# Mutating a minibinder against an ArsR-type helix-turn-helix protein

Target, an HTH arsR-type domain-containing protein from the Terrabacteria group: MTQNAIRLETRAHLLQGLAEPSRLAILEALRRGPACVSDLVDQTGLTQPNVSNHLACLRDCGLVTSRPQGRFVYYALADPDVRILLEQIDRVLRRAGPQIDACPRYQPAAAHAAQAKR

Starting minibinder, 92 residues: MTVRELLGLYLGHYYNIFRVLYEEAEKRGASPEDRAEFFRLFRGLMRRLAEEVESRGLDYEEAHRILQEENERIEDELFEFFERLLRRARRR

Structure prediction before any mutation:
């Protein structure tokens, strides 16, 4: 049985993989249960190539699994721990979210550009 | 988080899988009898998992390890049964 501590680099890579709003939208849709690509397109409003690309990245990181079922492929959260992780992120954000939203360091470039045009 | 709360989150995860597959099987023409069998499979899986986790006074880490070890098998059983239902529906 391995006693290795989880490396900080591995932890950082997981968090970097999650730091894409489109991927978070896909994960949020999958919290409700398995879905095929067309369902995820409908639920997220993303394009099919974007959904497919993000699913590949999420699968490679171990955050989703895929199962062929006839002519469709069903995607799901890889395990309940991914669901629990997302719930715990939400719990932190209920406290920290307003502070993050007010912080200039995290302002989106598009919102900054719009403000500059005024 | 307690062991019972952790178990509840796992059971809720499997319910979401079951619900989606059950609804899809219904849309694909699975008979009421076949869908009832799927429900009995689901309930049996959940009962067995809950008994394994709750019956021994396990601490959180032991319970979590069991839940993680069982996860792939439970999901595989749900999807494999769903595939059988679809095959039966196509034959009828």
């Amino acid at each position: 049985m391995t006693q290795n501590a989880i490396r900080l680099e591995t932890r950082a890579h997981l968090l970097q993989g999650l730091a894409e709003p489109s991927r978070l939208a896909i994960l949020e849709a999958l919290r409700r249960g398995p879905a095929c690509v067309s369902d995820l397109v409908d639920q997220t409003g993303l394009t099919q190539p974007n959904v497919s690309n993000h699913l590949a990245c999420l699968r490679d990181c171990g955050l989703v699994t895929s199962r062929p079922q006839g002519r469709f492929v069903y995607y799901a959260l890889a395990d309940p721990d991914v669901r629990i992780l997302l719930e715990q992120i939400d719990r932190v954000l209920r406290r920290a979210g307003p502070q993050i939203d007010a912080c200039p360091r995290y302002q989106p470039a598009a919102a900054h550009a719009a403000q500059a045009k005024r | 988080m307690t062991v019972r709360e952790l178990l509840g989150l796992y059971l809720g995860h499997y319910y979401n899988i079951f619900r989606v597959l059950y609804e899809e099987a219904e849309k694909r023409g699975a008979s009421p009898e076949d869908r009832a069998e799927f429900f009995r499979l689901f309930r049996g899986l959940m009962r067995r998992l809950a008994e394994e986790v709750e019956s021994r006074g396990l601490d959180y880490e032991e319970a979590h390890r069991i839940l993680q070890e069982e996860n792939e098998r439970i999901e595989d059983e749900l999807f494999e049964f769903f595939e059988r239902l679809l095959r039966r529906a196509r034959r009828r």

The target site combines a helix end and loop (Arg31 to Pro34), a strand surface (Arg67, Gln69, Phe72, Tyr74), and a stretch from Leu77 into the helix bearing Pro80, Asp81, Arg83, Ile84 and Glu87. The binder meets it with helices 1 and 3. All structures and outcomes here are computed, and no affinity is measured. Each round mutates the best design so far, called the parent.

## Round 1

The mutations p.Glu75Val/p.Phe79Trp alter helix 3, where Glu75 forms a salt bridge with target Arg67 and Phe79 rests on target Pro34, Arg67, Gln69 and Tyr74. The predicted verdict for binding is improvement, and this becomes the parent.

Val75 only grazes Arg67, Trp79 keeps its predecessor's partners, and binder Arg28 gains hydrogen bonds to target Gln69 and Tyr74. The larger ring may cover this patch better, though neither mutation is tested alone.

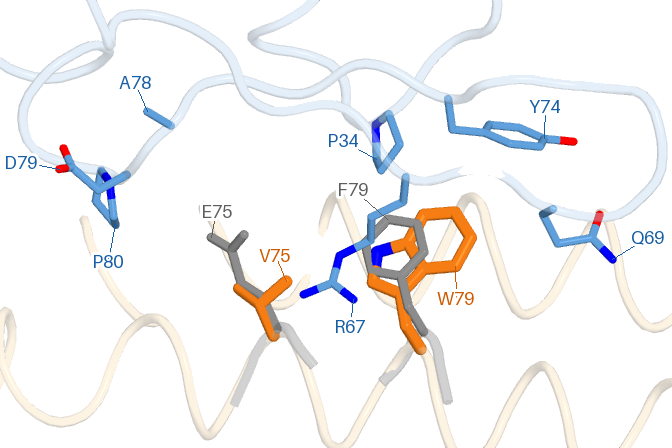
The mutations p.Glu75Val/p.Phe79Trp near target Pro34, Arg67, Gln69 and Tyr74, with old side chains gray, new ones orange and target residues blue. Here and below, any dashes link polar atoms that lie close in one sampled model; the text counts only contacts that most of the models share.

## Round 2

In p.Asn16Ala/p.Glu70Gln, binder Asn16 starts out hydrogen-bonded to the target's Arg31 backbone and lying against Arg32, while Glu70 has no stable contact. Predicted binding stays about level, and the parent is kept.

The binder docks differently, with Ala16 brushing target Ser52 and Ala56 and Gln70 still free, so the tie says little about the original contacts.

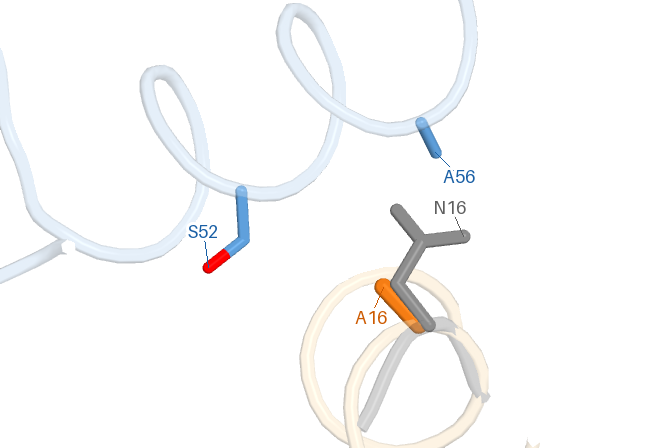
The mutation p.Asn16Ala near target Ser52 and Ala56, with the old binder overlaid on the new pose.

## Round 3

The mutation p.Tyr10Phe removes the hydroxyl from a helix 1 residue that sits on target Pro80 and hydrogen-bonds to Asp81. With it installed, the binder is predicted to be roughly equivalent, and the parent stands.

Phe10 still covers Pro80, suggesting that the ring matters more than the hydrogen bond.

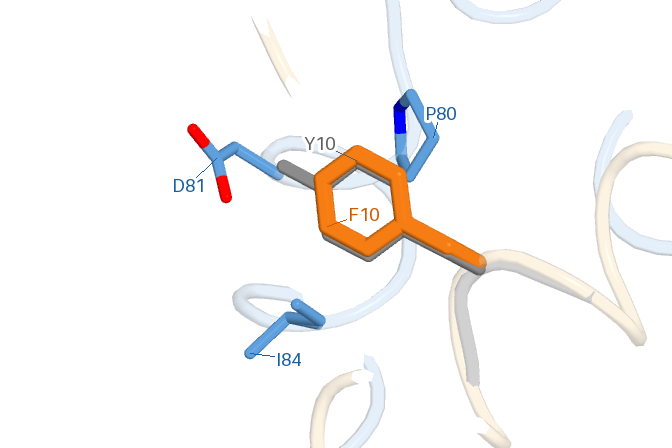
The mutation p.Tyr10Phe beside target Pro80, Asp81 and Ile84.

## Round 4

Next comes p.Glu24Arg/p.Asp76Tyr/p.Trp79Phe/p.Leu86Val. Binder Glu24 and Leu86 skim target Tyr74 and Gln69 respectively, Asp76 pairs with target Arg67, and Trp79 covers the strand patch. The computed effect on binding is unfavorable.

Arg24 gains a salt bridge to target Asp39 and a hydrogen bond to Tyr74, but Tyr76 and Val86 make no lasting contact. Phe79 misses Gln69, and binder Arg28 loses both hydrogen bonds. The losses around the strands probably outweigh the gains.

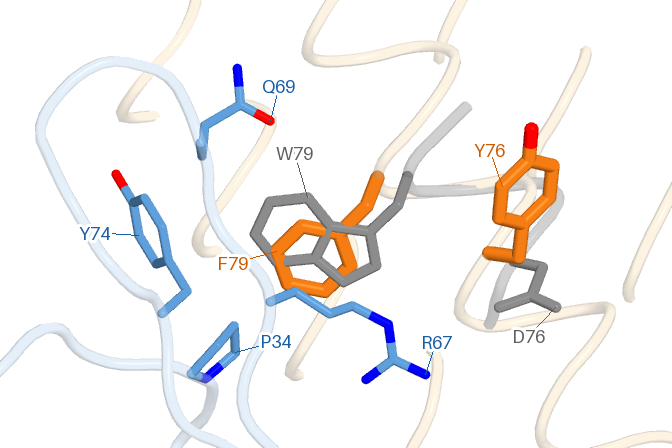
The mutations p.Asp76Tyr/p.Trp79Phe with target Pro34, Arg67, Gln69 and Tyr74.

## Round 5

In p.Leu6Phe/p.Asn16Ser/p.Val20Leu/p.Val75Ile, binder Leu6 and Val75 lightly touch target Ile84 and Arg67 respectively, Asn16 bonds to the target's Arg31 backbone, and Val20 lies on target Gly33 and Pro34. Predicted affinity falls sharply.

No reliable pose emerges. Leu20 might crowd the loop, but there are no contacts to support an explanation.

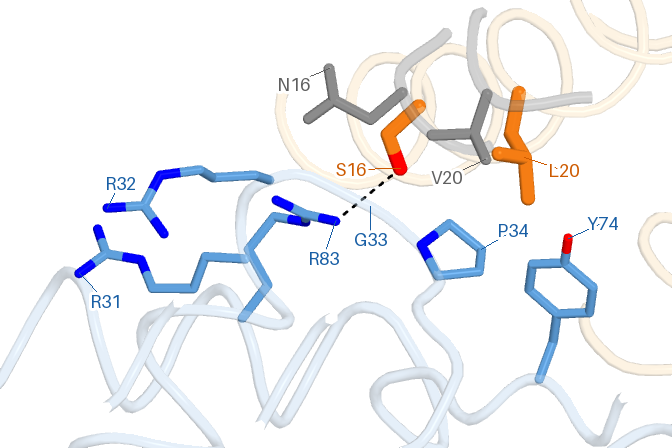
The mutations p.Asn16Ser/p.Val20Leu with target Arg31, Arg32, Gly33 and Pro34.

## Round 6

The mutation p.Trp79Glu puts an acid in place of the ring spanning target Pro34 and the strands. Judged against the parent, the variant's modelled hold is looser.

Glu79 forms a salt bridge with Arg67 and hydrogen bonds to Gln69 and Tyr74, but leaves Pro34. Binder Tyr10 and Asn16 also lose their hydrogen bonds. Polar pairing apparently cannot replace a broad ring here.

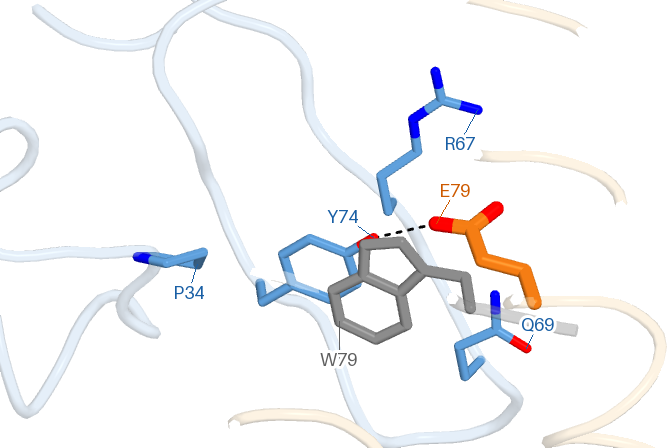
The mutation p.Trp79Glu with target Pro34, Arg67, Gln69 and Tyr74.

## Round 7

The set p.Glu24Gly/p.Arg28Asn/p.Gln68Met/p.Phe82Val replaces residues that respectively skim target Tyr74, bond to Gln69 and Tyr74, bond to Asp81, and lean on Gln69. The predicted verdict is impaired binding.

Gly24 and Asn28 lose steady contact, Val82 hardly reaches Gln69, and Met68 settles on target Asp79. Shortening the side chains facing the strands is a plausible cause.

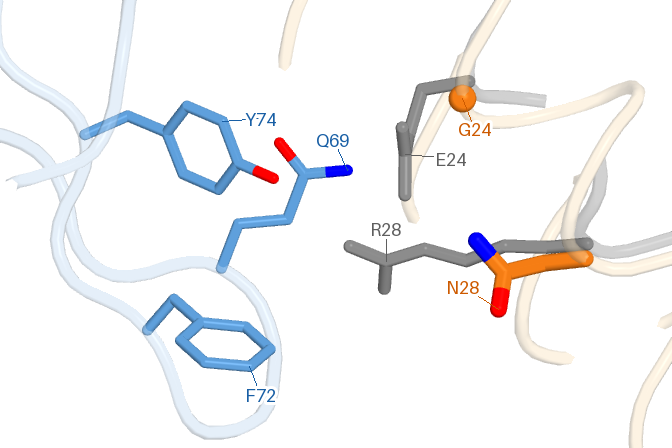
The mutations p.Glu24Gly/p.Arg28Asn near target Gln69, Phe72 and Tyr74.

## Round 8

In p.His13Tyr/p.Val75Gly, the outgoing His13 rests on target Pro80 and Val75 grazes target Arg67. Computed binding stays put, more or less, and so does the parent.

Tyr13 bonds to the target's Leu77 backbone and spreads over Asp79, Pro80 and Arg83, while Gly75 remains marginal. Binder Arg28 and Trp79 both let go of target Gln69, perhaps cancelling the gain.

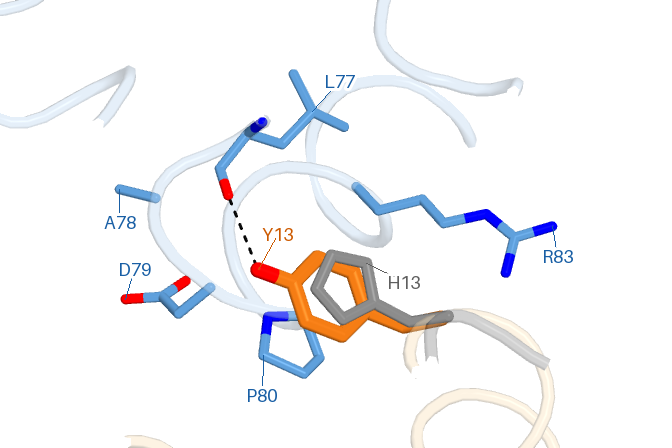
The mutation p.His13Tyr among target Leu77, Asp79, Pro80 and Arg83.

## Round 9

The pair p.Leu6Met/p.Phe82Arg replaces a faint contact with target Ile84 and a ring lying on target Gln69. The result is predicted to be an inferior binder.

Met6 has no stable partner, although binder Met1 reaches Ile84. Arg82 only brushes Gln69 and Tyr74, and binder Arg28 loses its bonds to both. The ring may have helped organize this edge.

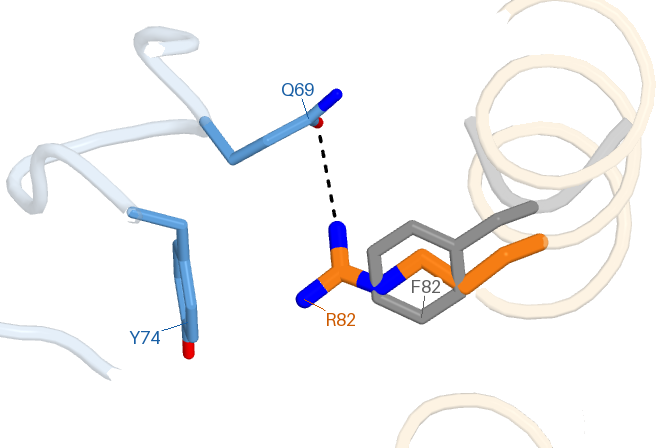
The mutation p.Phe82Arg near target Gln69 and Tyr74.

## Round 10

The mutation p.Leu9Ser shrinks a helix 1 residue that lies against target Ile84. Its computed effect on binding is favorable, and the variant becomes the parent.

Ser9 keeps the Ile84 contact and adds a hydrogen bond to target Glu87, while binder Met1 also meets Ile84. A small hydroxyl seems well suited to this border between hydrophobic and acidic surface.

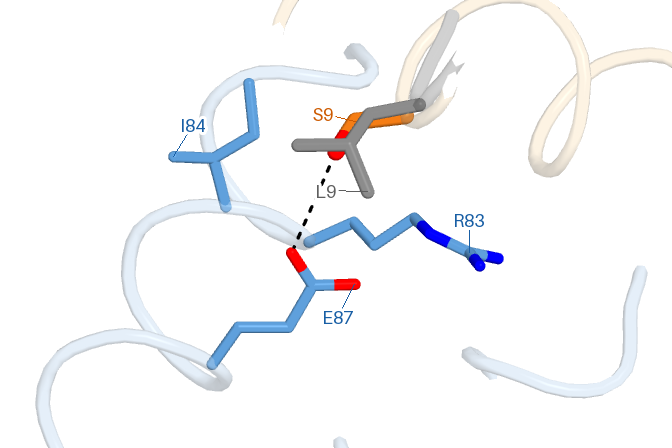
The mutation p.Leu9Ser beside target Arg83, Ile84 and Glu87.

## Round 11

The pair p.Ser9Asp/p.Asp76Ser changes the binder's hydrogen-bond partner for target Glu87 and its salt-bridge partner for target Arg67. Predicted affinity falls.

Asp9 makes a backbone hydrogen bond with target Arg83 but sits close to Glu87, where repulsion is likely. Ser76 hydrogen-bonds to Arg67, and binder Glu72 takes over the salt bridge. Binder Tyr10 loses the contact it has with target Ile84 in the parent.

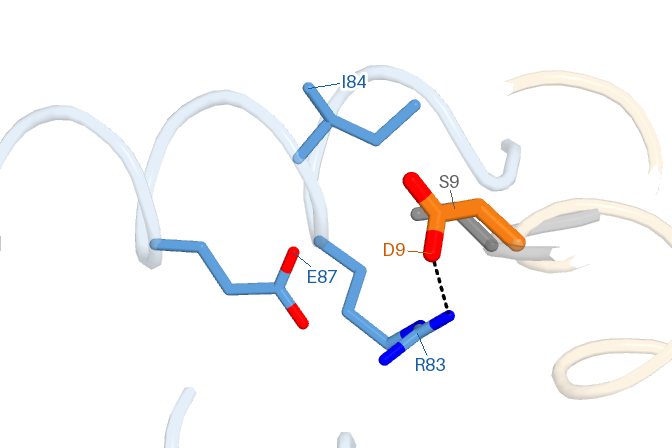
The mutation p.Ser9Asp beside target Arg83, Ile84 and Glu87.

## Round 12

In p.Leu6Ile/p.Ser9Ile/p.Tyr10Phe/p.Trp79Arg, the first three binder positions border target Ile84, while Trp79 covers Pro34 and the strands. Against the parent, the modelled hold is far looser.

The pose changes: Ile9 and Phe10 move to target Pro34, Arg79 lands on target Pro80 and Ile84, and Ile6 is unengaged. Arginine may be unwelcome beside target Arg67, but its role is not isolated.

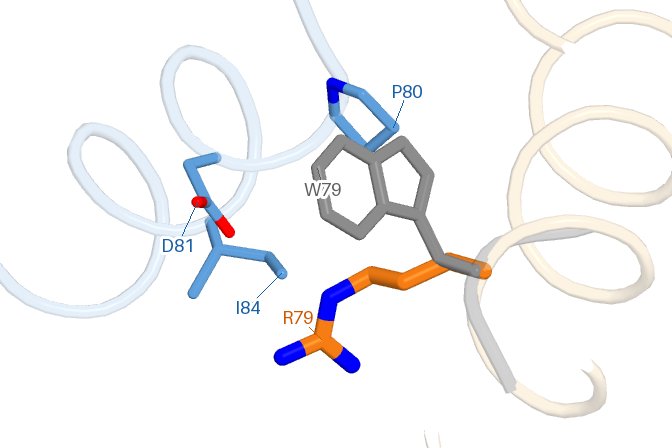
The mutation p.Trp79Arg near target Pro80, Asp81 and Ile84, with the old binder overlaid on the new pose.

## Round 13

In p.Asn71His/p.Trp79Tyr, binder Asn71 begins by skimming target Ala78 to Pro80, and Trp79 occupies its usual patch. The predicted verdict is impairment.

His71 bonds to the Ala78 backbone and lies on target Asp79 and Pro80. Tyr79, however, loses target Pro34 and Tyr74, and binder Arg28 loses its hydrogen bonds. As in round 4, the smaller ring may cover too little.

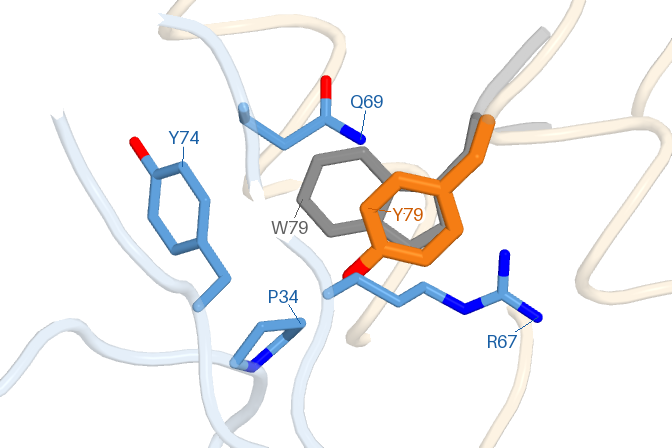
The mutation p.Trp79Tyr with target Pro34, Arg67, Gln69 and Tyr74.

## Round 14

The mutation p.Tyr10Phe returns alone, with Tyr10 now touching target Ile84 as well as Pro80 and Asp81. Predicted binding is essentially unmoved, and the parent remains.

Phe10 keeps Pro80 and Ile84, so the hydroxyl again looks dispensable.

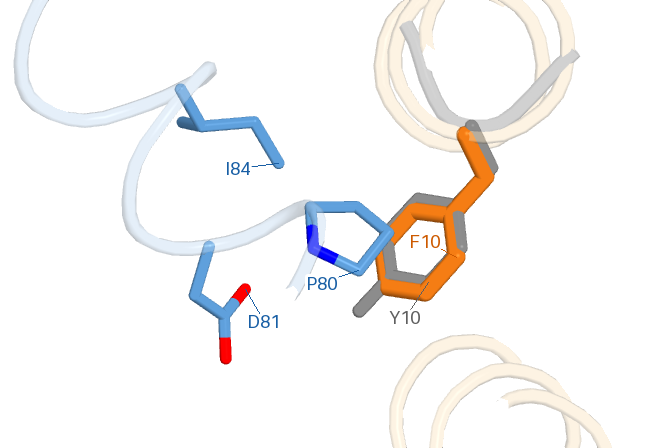
The mutation p.Tyr10Phe with target Pro80, Asp81 and Ile84.

## Round 15

The mutation p.Tyr10Lys replaces the same ring with a flexible cation near target Asp81. The model rates this a far inferior binder.

Lys10 forms a salt bridge with Asp81 and still touches Pro80 and Ile84, while binder Met1 leaves Ile84. The contacts hardly explain so large a drop, but a thin chain probably shields this hydrophobic surface less well than a ring.

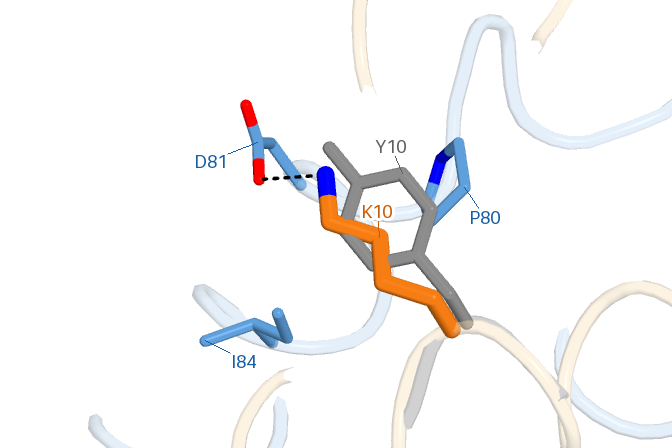
The mutation p.Tyr10Lys with target Pro80, Asp81 and Ile84.

## Round 16

In p.Asn16Ala/p.Glu83Ser, binder Asn16 initially bonds to the target's Arg31 backbone, and binder Glu83 leans on target Gln69. The computed effect is about null, so the parent is retained.

Ala16 only brushes the loop, and Ser83 hydrogen-bonds to Gln69 while binder Arg28 loses both its bonds. Neither the Asn16 nor the Arg28 bonds appear essential.

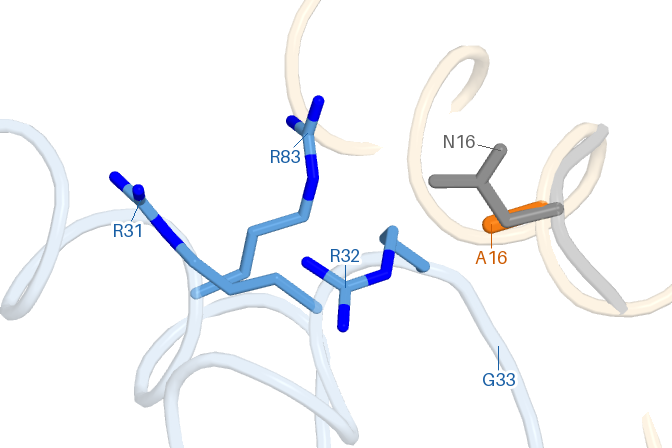
The mutation p.Asn16Ala near target Arg31, Arg32 and Gly33.

## Round 17

In p.Tyr10Phe/p.Glu52Leu/p.Gln68Met/p.Arg88Lys, binder Tyr10 and Gln68 both start hydrogen-bonded to target Asp81, while Glu52 and Arg88 have no steady target contact. Predicted affinity rises, and this becomes the parent.

Phe10 keeps Pro80 and Ile84, Met68 and binder His13 rest on target Asp79, and Leu52 and Lys88 stay unengaged. Added packing may help, but the credit is unclear: Phe10 alone is neutral, and Met68 also appears in the weaker round 7 variant.

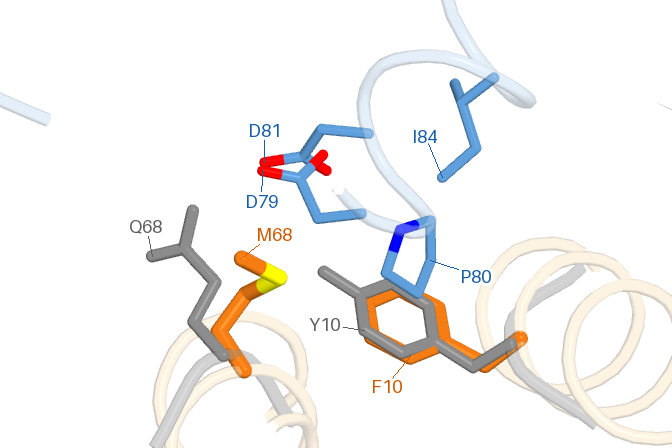
The mutations p.Tyr10Phe/p.Gln68Met with target Asp79, Pro80, Asp81 and Ile84.

## Round 18

In p.Ser9Glu/p.Tyr14Phe/p.Asn16Gly/p.Val75Lys, binder Ser9 starts bonded to target Arg83 and Glu87, Tyr14 touches target Pro80, Asn16 holds the target's Arg31 backbone, and Val75 grazes target Arg67. The modelled hold is much looser than the parent's.

Glu9 sits near the like-charged Glu87, Phe14 disengages, Gly16 scarcely meets the loop, and binder Phe10 leaves target Ile84. Lys75 does bond to the target's Ala78 backbone. Repulsion probably contributes, as in round 11, and glycine may weaken helix 1.

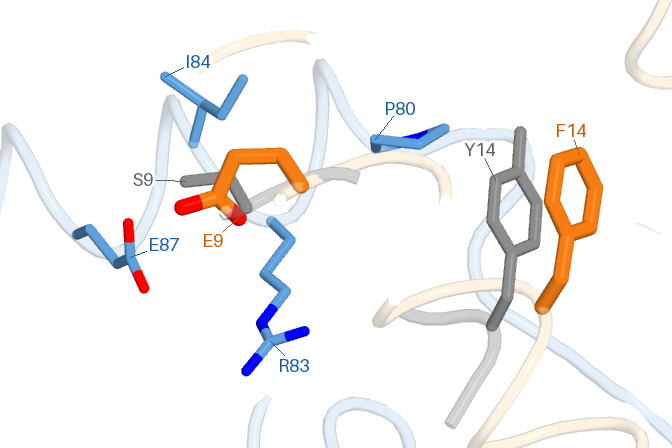
The mutations p.Ser9Glu/p.Tyr14Phe near target Pro80, Arg83, Ile84 and Glu87.

## The resulting design

The best design comes from round 17: MTVRELLGSFLGHYYNIFRVLYEEAEKRGASPEDRAEFFRLFRGLMRRLAELVESRGLDYEEAHRILMEENERIVDELWEFFERLLRKARRR

It carries p.Leu9Ser/p.Tyr10Phe/p.Glu52Leu/p.Gln68Met/p.Glu75Val/p.Phe79Trp/p.Arg88Lys and is predicted to bind far better than the start, with a confidently modelled interface.

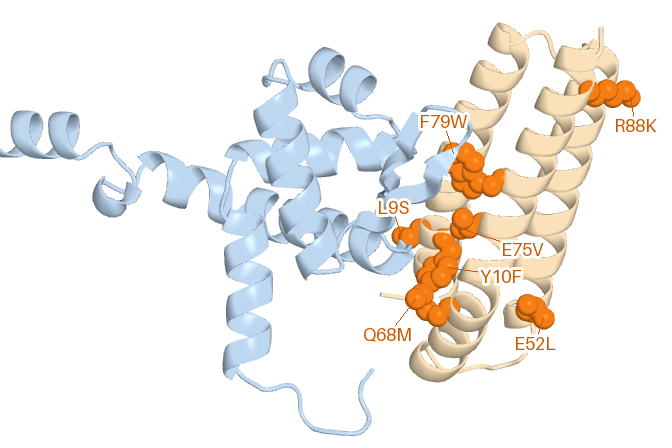
The final complex, with the target pale blue, the binder pale orange and side chains that differ from the start as orange spheres.

## What the target wants

The predictions favor aromatic cover on two patches: tryptophan at binder position 79 over target Pro34 and the strands, and phenylalanine or tyrosine at position 10 over target Pro80 and Ile84. At position 9 they favor a small, neutral hydrogen-bond donor facing target Glu87.

In support, binder Ile17 and Val20 lie on target Pro34, Arg19 bonds to the target's Arg32 backbone, and His64 bonds to target Asp81, though only Val20 among these is ever varied. Binder Arg28, Asp76 and Phe82 line the strands, and variants replacing them fare worse, always alongside other mutations. Position 16 tolerates alanine, and position 75 accepts small uncharged residues.

The predictions disfavor trading either key ring for a charged side chain, even one that gains a salt bridge. With less certainty, they also argue against an acid at position 9 or a smaller ring at position 79.